A phenylalanine on a strand of the Straboviridae glutaredoxin stood out in the site studied here, because five side chains of the starting nanobody gathered around it. Everything said here about binding, structures and outcomes alike, was computed rather than measured.

Target sequence: MITIYGIPEEVGRCYSCKEAVRLCNEYGIEYKFIPVLYNTEDGFDYHRDTIISLAKLLNKQNLSIMYPQIFIDDKPVGGLSGLKSYIGDIYE

Starting nanobody: EVQLVESGGGLVQPGRSLTLSCAASGFAVEDYIMGWYRQAPGKQRELVAAIILSIILYADSVKGRFTISRDNAKNSIYLQMNSLRPEDTALYYCAAREHGRKEHYWGQGTQVTVSS

In silico complex, binder last:
Amino acid sequence: MITIYGIPEEVGRCYSCKEAVRLCNEYGIEYKFIPVLYNTEDGFDYHRDTIISLAKLLNKQNLSIMYPQIFIDDKPVGGLSGLKSYIGDIYE
Amino acid sequence: EVQLVESGGGLVQPGRSLTLSCAASGFAVEDYIMGWYRQAPGKQRELVAAIILSIILYADSVKGRFTISRDNAKNSIYLQMNSLRPEDTALYYCAAREHGRKEHYWGQGTQVTVSS
């Protein structure tokens, strides 16, 4: 079970977020995408409770987090490079 | 009292660079959603760039040319504009908004004109 915290494509450009989703779909891996930003009428905003919860999961003392943040079976693997390593280990 | 004061606009030739500054008072820039917007004559105001916590967003039209930055010690944000084009000509606004609120605070704007 892969969980991806990221910036949804409709809100902003995040290549690594988009590529992480693409890889999960390509390999038929079940995943959940948790957006940290959303669009508003005049722009955008952030899901504060989501980001606070993520900071706690990462044992961070602030909300300065790089995206995406990816969890595999509730264990953090970091960003896109961590996901790629996991996929490589399984299919090699 | 919330105030936003833009500076750094001017007339520049195409291909040149310009840096806009926005000094904020009455709040801390790291606690607000900060951004640069622009409005050309006869057009709607559009987002150019924004900083949200550690996340930076750019309009597609300025990607790779403009850089937004934040200096918490000076309570300011900046817009570095490189490779300027005539279509970048607009009145540029600094904007601030609290999370979960719809109301923006706006500066008075600084004019950027890119022309030969």

Residues are numbered sequentially along each chain, not by an antibody scheme. The phenylalanine was the target's F44, followed on its strand by D45 and Y46. The nanobody's CDR1 lay against all three, CDR2 covered a largely hydrophobic surface that included the target's L37, L63 and Y67, and CDR3 made polar contacts around D45. Each candidate was compared with the working design, the highest-ranked sequence up to that point.

The first candidate changed H to E at position 99 in CDR3. The histidine had hydrogen-bonded to the target's D45 and the backbone of Y46, while resting against Y46 and R48. This candidate ranked far lower and could not be placed reliably on the target. Glutamate probably brought a negative charge too near D45, besides giving up the ring's packing.

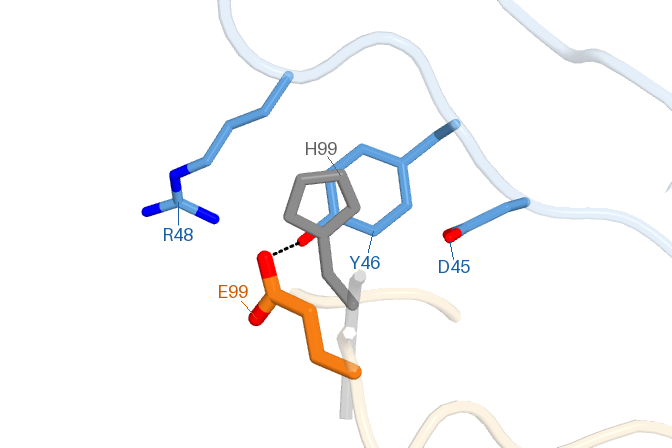
H to E at position 99 beside target D45, Y46 and R48, with the old side chain gray, the new one orange and target residues blue. In every panel, a dashed line is a polar contact in that particular model; the text counts only contacts that most of the models share.

Next came I to K at position 33 in CDR1, where isoleucine had lain across the target's F44, D45 and Y46. The substitution was predicted to destabilize the complex, and no dependable binding geometry emerged. Although D45 offered an opposite charge, the two aromatic neighbors likely made this a poor home for lysine.

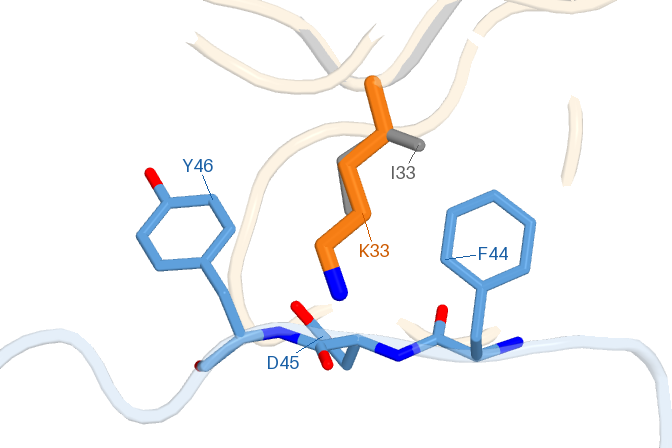
I to K at position 33, overlaid on the earlier pose with target F44, D45 and Y46.

In CDR2, L to S at position 57 replaced a leucine that touched the target's L37 and F44. The candidate ranked lower, with its placement uncertain. A small polar serine would presumably leave those hydrophobic side chains poorly covered.

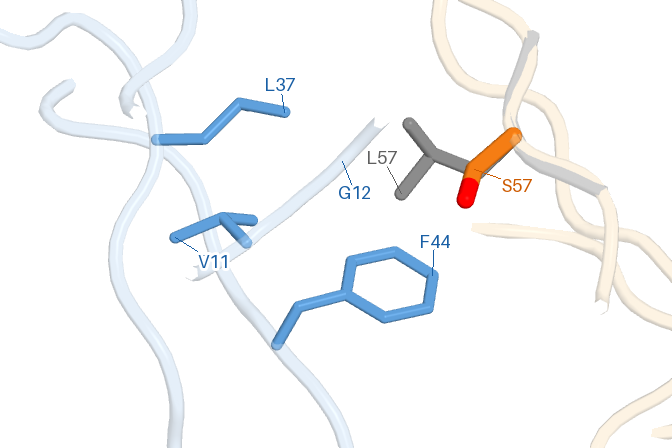
L to S at position 57, overlaid on the earlier pose near target L37 and F44.

Nearby, I to M at position 55 altered a residue nestled against the target's I7, L37 and Y67. This was predicted to stabilize the complex, and M55 entered the working design. Methionine touched the same three residues, so the contacts alone did not explain the gain. Its flexible, unbranched chain may have settled among them more comfortably.

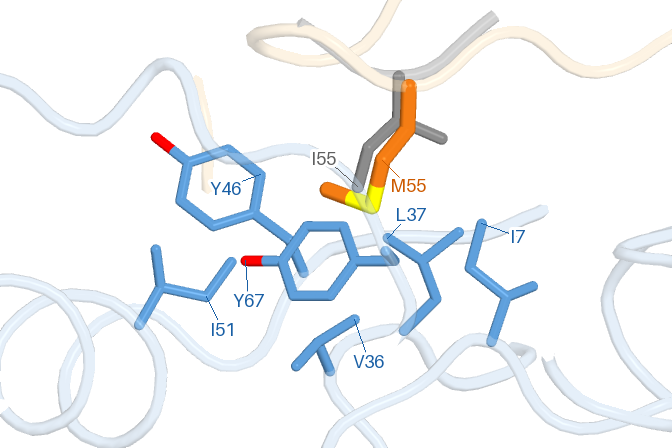
I to M at position 55 among target I7, L37 and Y67.

One candidate paired I to L at position 33 with R to S at position 97 in CDR3. The isoleucine had touched the target's F44 and Y46, while the arginine formed a salt bridge with D45 and a hydrogen bond to the F44 backbone. The pair ranked far lower and gave no trustworthy pose. Losing arginine's polar links was a plausible cause, but the altered branching at 33 could also have mattered.

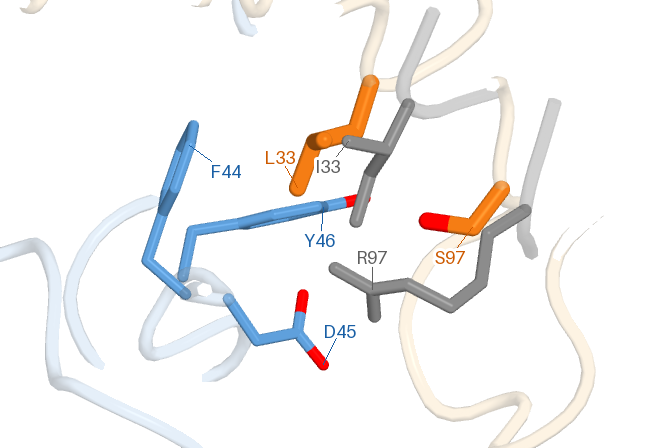
I to L at position 33 and R to S at position 97, with target F44, D45 and Y46.

Another combined M to W at position 55 with G to D at position 100 in CDR3. The methionine had sat against the target's I7, L37 and Y67, and the glycine's backbone had hydrogen-bonded to D45. Together they were predicted to destabilize the complex greatly, leaving its arrangement unresolved. Tryptophan may have been too bulky, or the new aspartate may have repelled D45.

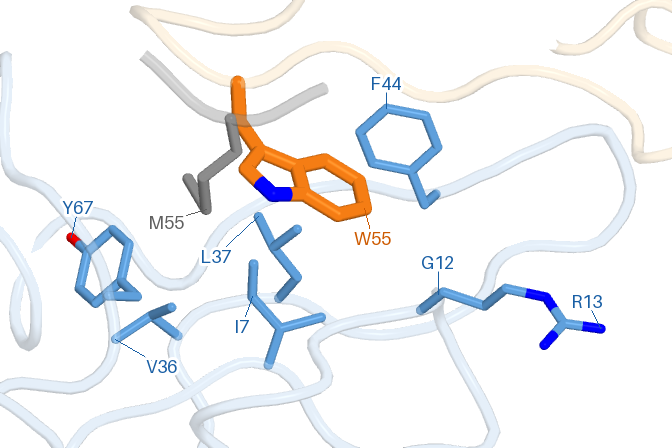
M to W at position 55 near target I7, L37 and Y67.

Three substitutions then came together: L to F at position 53 and Y to W at position 58, both in CDR2, and R to K at position 97. The leucine had touched the target's Y46, I51 and L63, the tyrosine had no consistent partner, and the arginine engaged D45 and the F44 backbone. The candidate ranked far higher, and all three were carried forward.

The nanobody's F53 lay against the target's Y46 and L63, W58 made no lasting contact, and K97 kept the salt bridge without the backbone bond. Elsewhere, its L57 reached the target's V11 and G12 and its H104 reached D42, while its L47 and I52 parted from F44 and L37, respectively. An aromatic ring beside Y46 plausibly helped, though this candidate alone could not assign the credit.

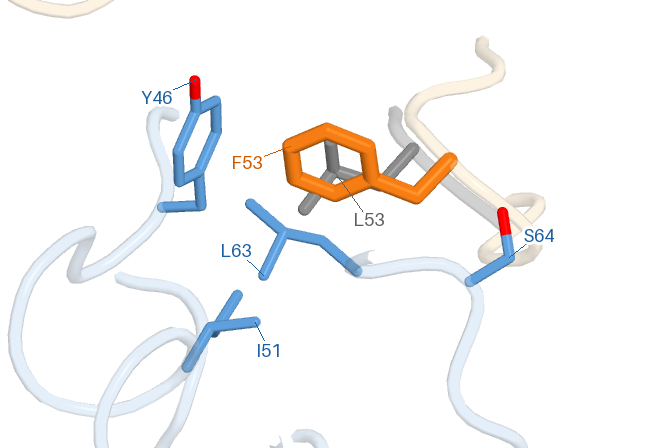
L to F at position 53 with target Y46, I51, L63 and S64.

The following candidate carried I to H at position 33, S to A at position 54 in CDR2 and H to M at position 104 in CDR3. On the target, the isoleucine had covered F44, D45 and Y46, the serine had touched S64 and hydrogen-bonded to the I65 backbone, and the histidine had met D42. It ranked far lower, without a credible pose. A polar ring at 33 might have disturbed the hydrophobic packing, but the three effects were inseparable.

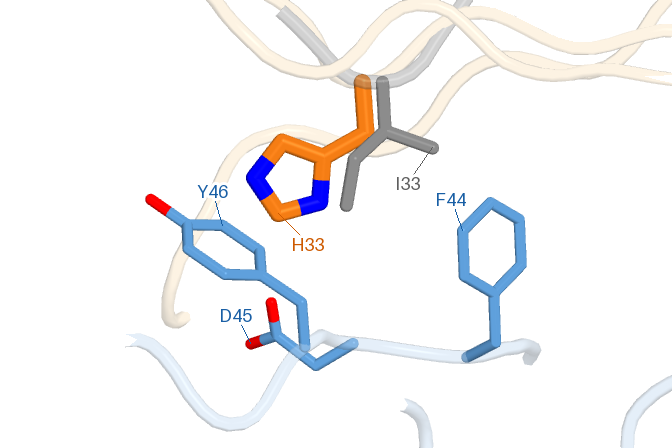
I to H at position 33 against target F44, D45 and Y46.

F to I at position 53 was tried with L to I at position 57 and G to Y at position 100. The phenylalanine had contacted the target's Y46 and L63, the leucine V11, G12, L37 and F44, and the glycine backbone D45. A large destabilization was predicted, and the new contacts could not be read reliably. Isoleucine's branching close to the backbone might have fitted poorly, or tyrosine might have distorted CDR3.

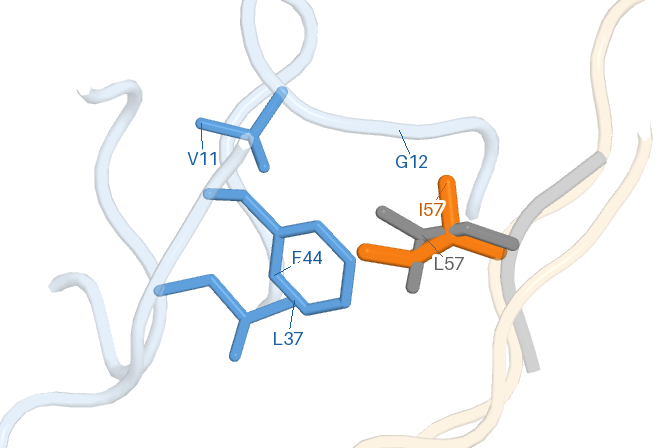
L to I at position 57, superimposed on the earlier pose with target V11, G12, L37 and F44.

L to G at position 57 came alongside K to Y at position 97. The leucine had spanned the target's V11, G12, L37 and F44, and the lysine had paired with D45. This candidate ranked far lower and found no convincing placement. It removed both a hydrophobic side chain and a complementary charge, and either loss could have been responsible.

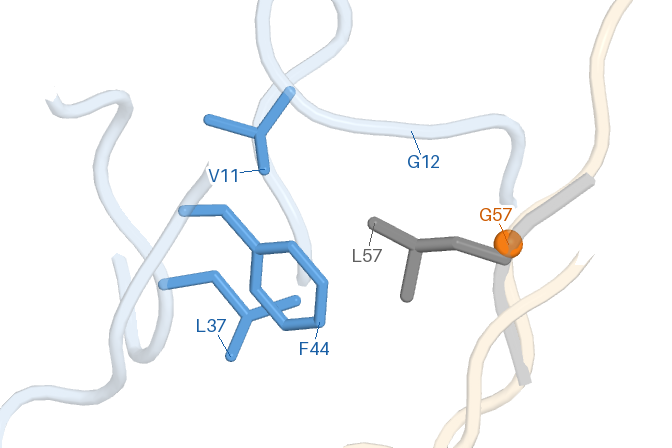
L to G at position 57, superimposed on the earlier pose with target V11, G12, L37 and F44.

Two neighbors changed next, S to A at position 54 and M to I at position 55. The serine had touched the target's S64 and bonded to the I65 backbone, while the methionine met I7, L37 and Y67. The candidate ranked higher and became the working design.

Alanine kept the S64 contact without the hydrogen bond, and isoleucine touched only L37 and Y67. The nanobody's L57 left the target's V11 and G12, and its framework K63 stopped pressing against the like-charged R13, though it stayed close. These losses did not readily explain the gain. Since isoleucine had earlier ranked below methionine, alanine may have supplied the benefit, but the surroundings had changed and neither substitution was tested alone here.

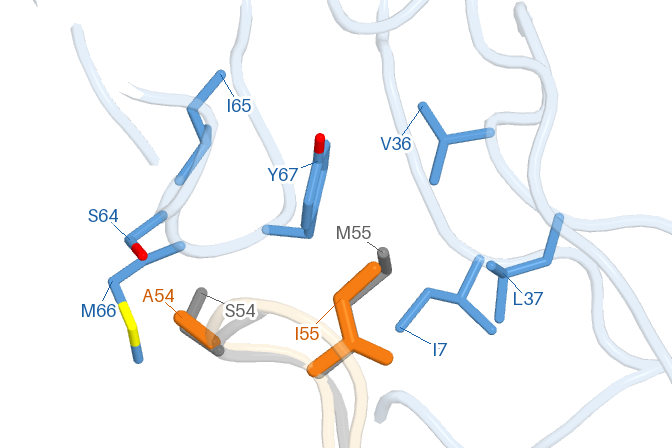
S to A at position 54 and M to I at position 55, near target L37, S64, I65 and Y67.

A single substitution followed, F to L at position 53, where the ring now touched the target's Y46, I51 and L63. It was predicted to destabilize the complex strongly. Leucine reached the same three residues, and the nanobody's I52 and I55 even regained the target's L37 and I7, respectively. This comparison isolated the value of phenylalanine, whose broad, flat ring probably filled the space beside Y46 better.

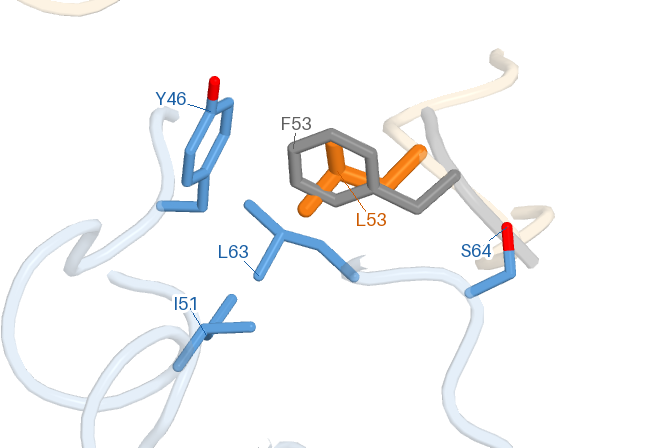
F to L at position 53 amid target Y46, I51, L63 and S64.

F to L at position 53 was also combined with R to K at position 101 in CDR3. The ring had rested on the target's Y46, I51 and L63, while the arginine only grazed D45. The candidate ranked lower. Leucine kept the ring's partners, the contacts with the target's L37 and I7 returned again, and lysine likewise just brushed D45. The milder drop hinted that lysine offset some of the cost, for reasons the contacts did not reveal.

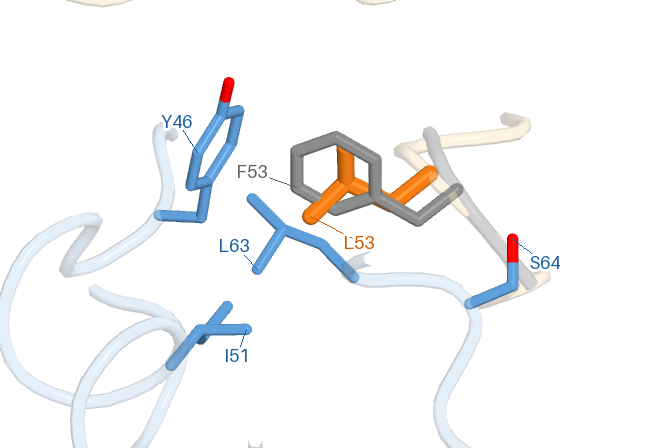
F to L at position 53 beside target Y46, I51, L63 and S64.

A related candidate joined F to L at position 53 with K to L at position 97, replacing the ring against the target's Y46, I51 and L63 and the charge paired with D45. It ranked far lower. L53 held the same partners, but L97 lost the salt bridge and scarcely reached the target's F44. Renewed contacts from the nanobody's L47, I52 and I55 did not compensate. Because the change at 53 was very costly alone, the share due to 97 remained unclear.

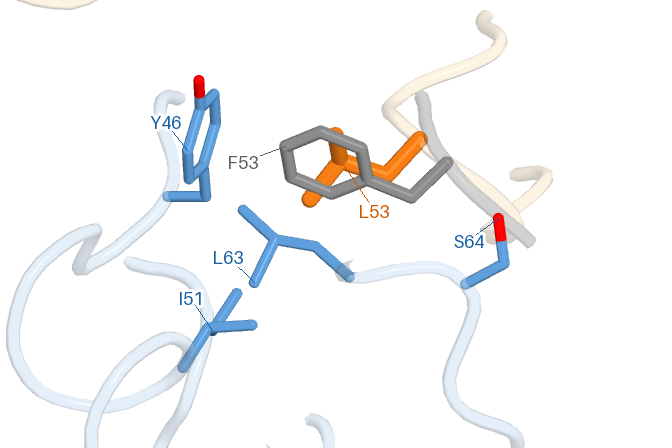
F to L at position 53, shown with target Y46, I51, L63 and S64.

F to Q at position 53, L to I at position 57 and H to K at position 99 were tested together. On the target, the phenylalanine had met Y46, I51 and L63, the leucine L37 and F44, and the histidine D45, Y46 and R48. The set was predicted to destabilize the complex severely and yielded no reliable geometry. Removing both rings that flanked Y46 was a possible cause, although isoleucine could have contributed.

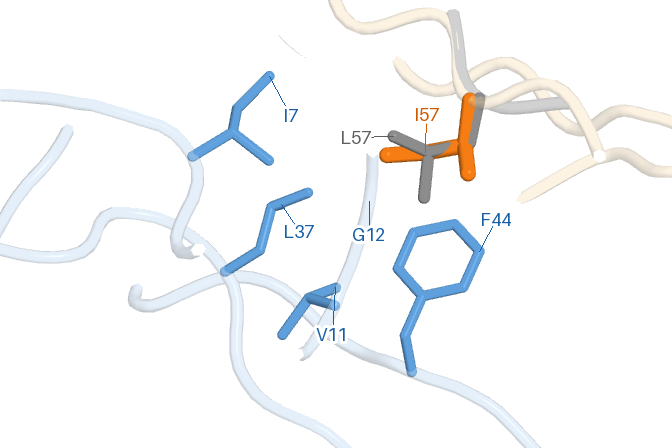
L to I at position 57, laid onto the earlier pose near target L37 and F44.

A to M at position 54 lengthened a side chain that had touched only the target's S64. The candidate ranked lower, even though methionine kept that contact and added the target's M66. The extra reach may not have repaid the cost of confining a long, flexible chain where alanine and serine had fitted.

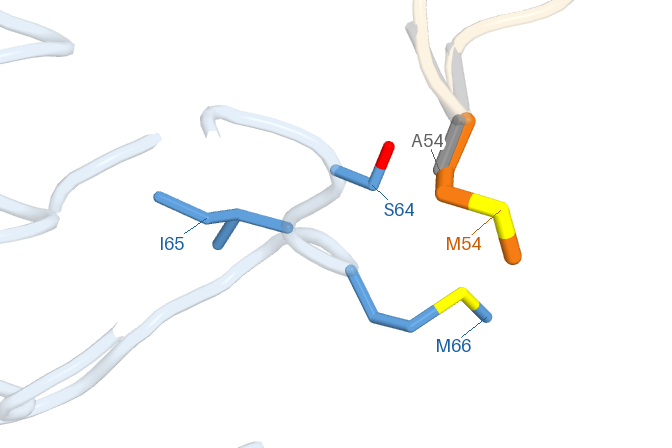
A to M at position 54 alongside target S64, I65 and M66.

Within CDR3, H to Q at position 99 accompanied G to R at position 100. Both old residues had hydrogen-bonded to the target's D45, and the histidine also engaged Y46 and R48. The candidate ranked far lower, with no well-defined pose. Glutamine can form hydrogen bonds but may have missed the ring's packing, and arginine may have strained a backbone shape suited to glycine.

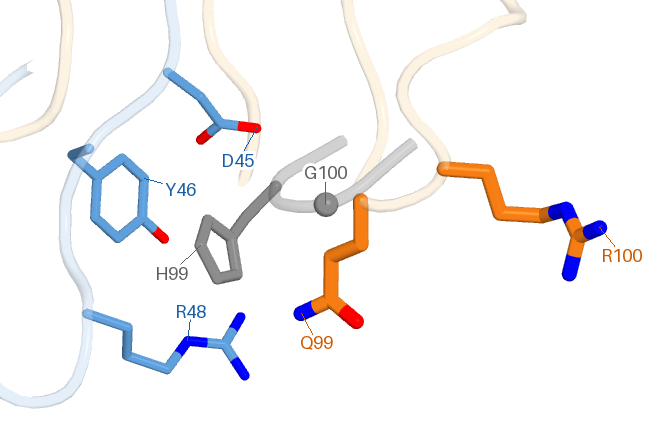
H to Q at position 99 and G to R at position 100, laid onto the earlier pose with target D45, Y46 and R48.

A to D at position 50 in CDR2 was paired with H to A at position 99. The alanine had sat against the target's F44, and the histidine against D45, Y46 and R48. The prediction was a greatly destabilized complex of uncertain structure. Burying a charge against F44 and removing histidine's hydrogen bonds were both plausible penalties.

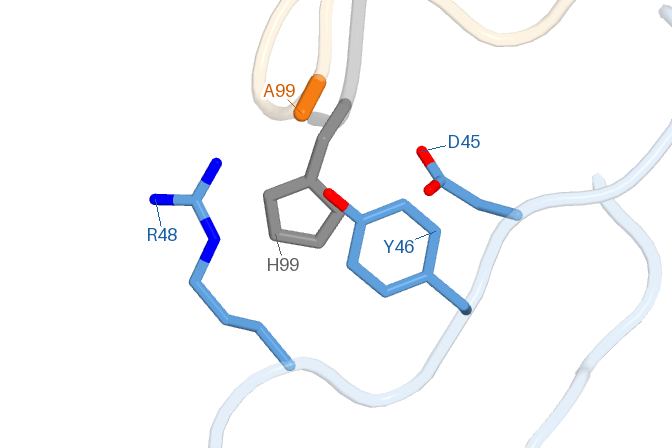
H to A at position 99, laid onto the earlier pose with target D45, Y46 and R48.

The best design overall ranked far higher than the start and had a confidently predicted interface. It carried L to F at position 53, S to A at position 54, Y to W at position 58 and R to K at position 97, with isoleucine back at 55.

Final nanobody: EVQLVESGGGLVQPGRSLTLSCAASGFAVEDYIMGWYRQAPGKQRELVAAIIFAIILWADSVKGRFTISRDNAKNSIYLQMNSLRPEDTALYYCAAKEHGRKEHYWGQGTQVTVSS

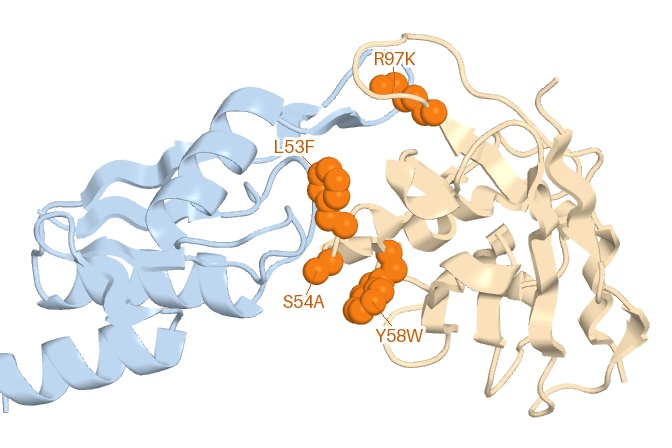
The whole final complex, with the target pale blue, the nanobody pale orange and side chains that differ from the start as orange spheres.

The predictions favored a binder that covered the target's F44, Y46 and L37 with hydrophobic side chains, supplied here by I33, A50, I52 and L57. They clearly preferred phenylalanine over leucine at 53, against the target's Y46, I51 and L63. Position 54 suited a small residue, and 55 a medium hydrophobic one, methionine or isoleucine, facing the target's L37 and Y67.

Around the target's D45, the favored arrangement was a positive charge at 97, histidine at 99 and glycine at 100, although 97 and 100 were only changed alongside other positions. The nanobody's framework D60 also formed a modelled salt bridge with the target's R13. The predictions argued against acidic residues near D45, charged or small polar residues against F44, and extra bulk at 54 or, less certainly, at 55 and 100. Touching more target residues did not by itself raise a candidate's rank, and the shape and chemistry of each side chain appeared to matter more.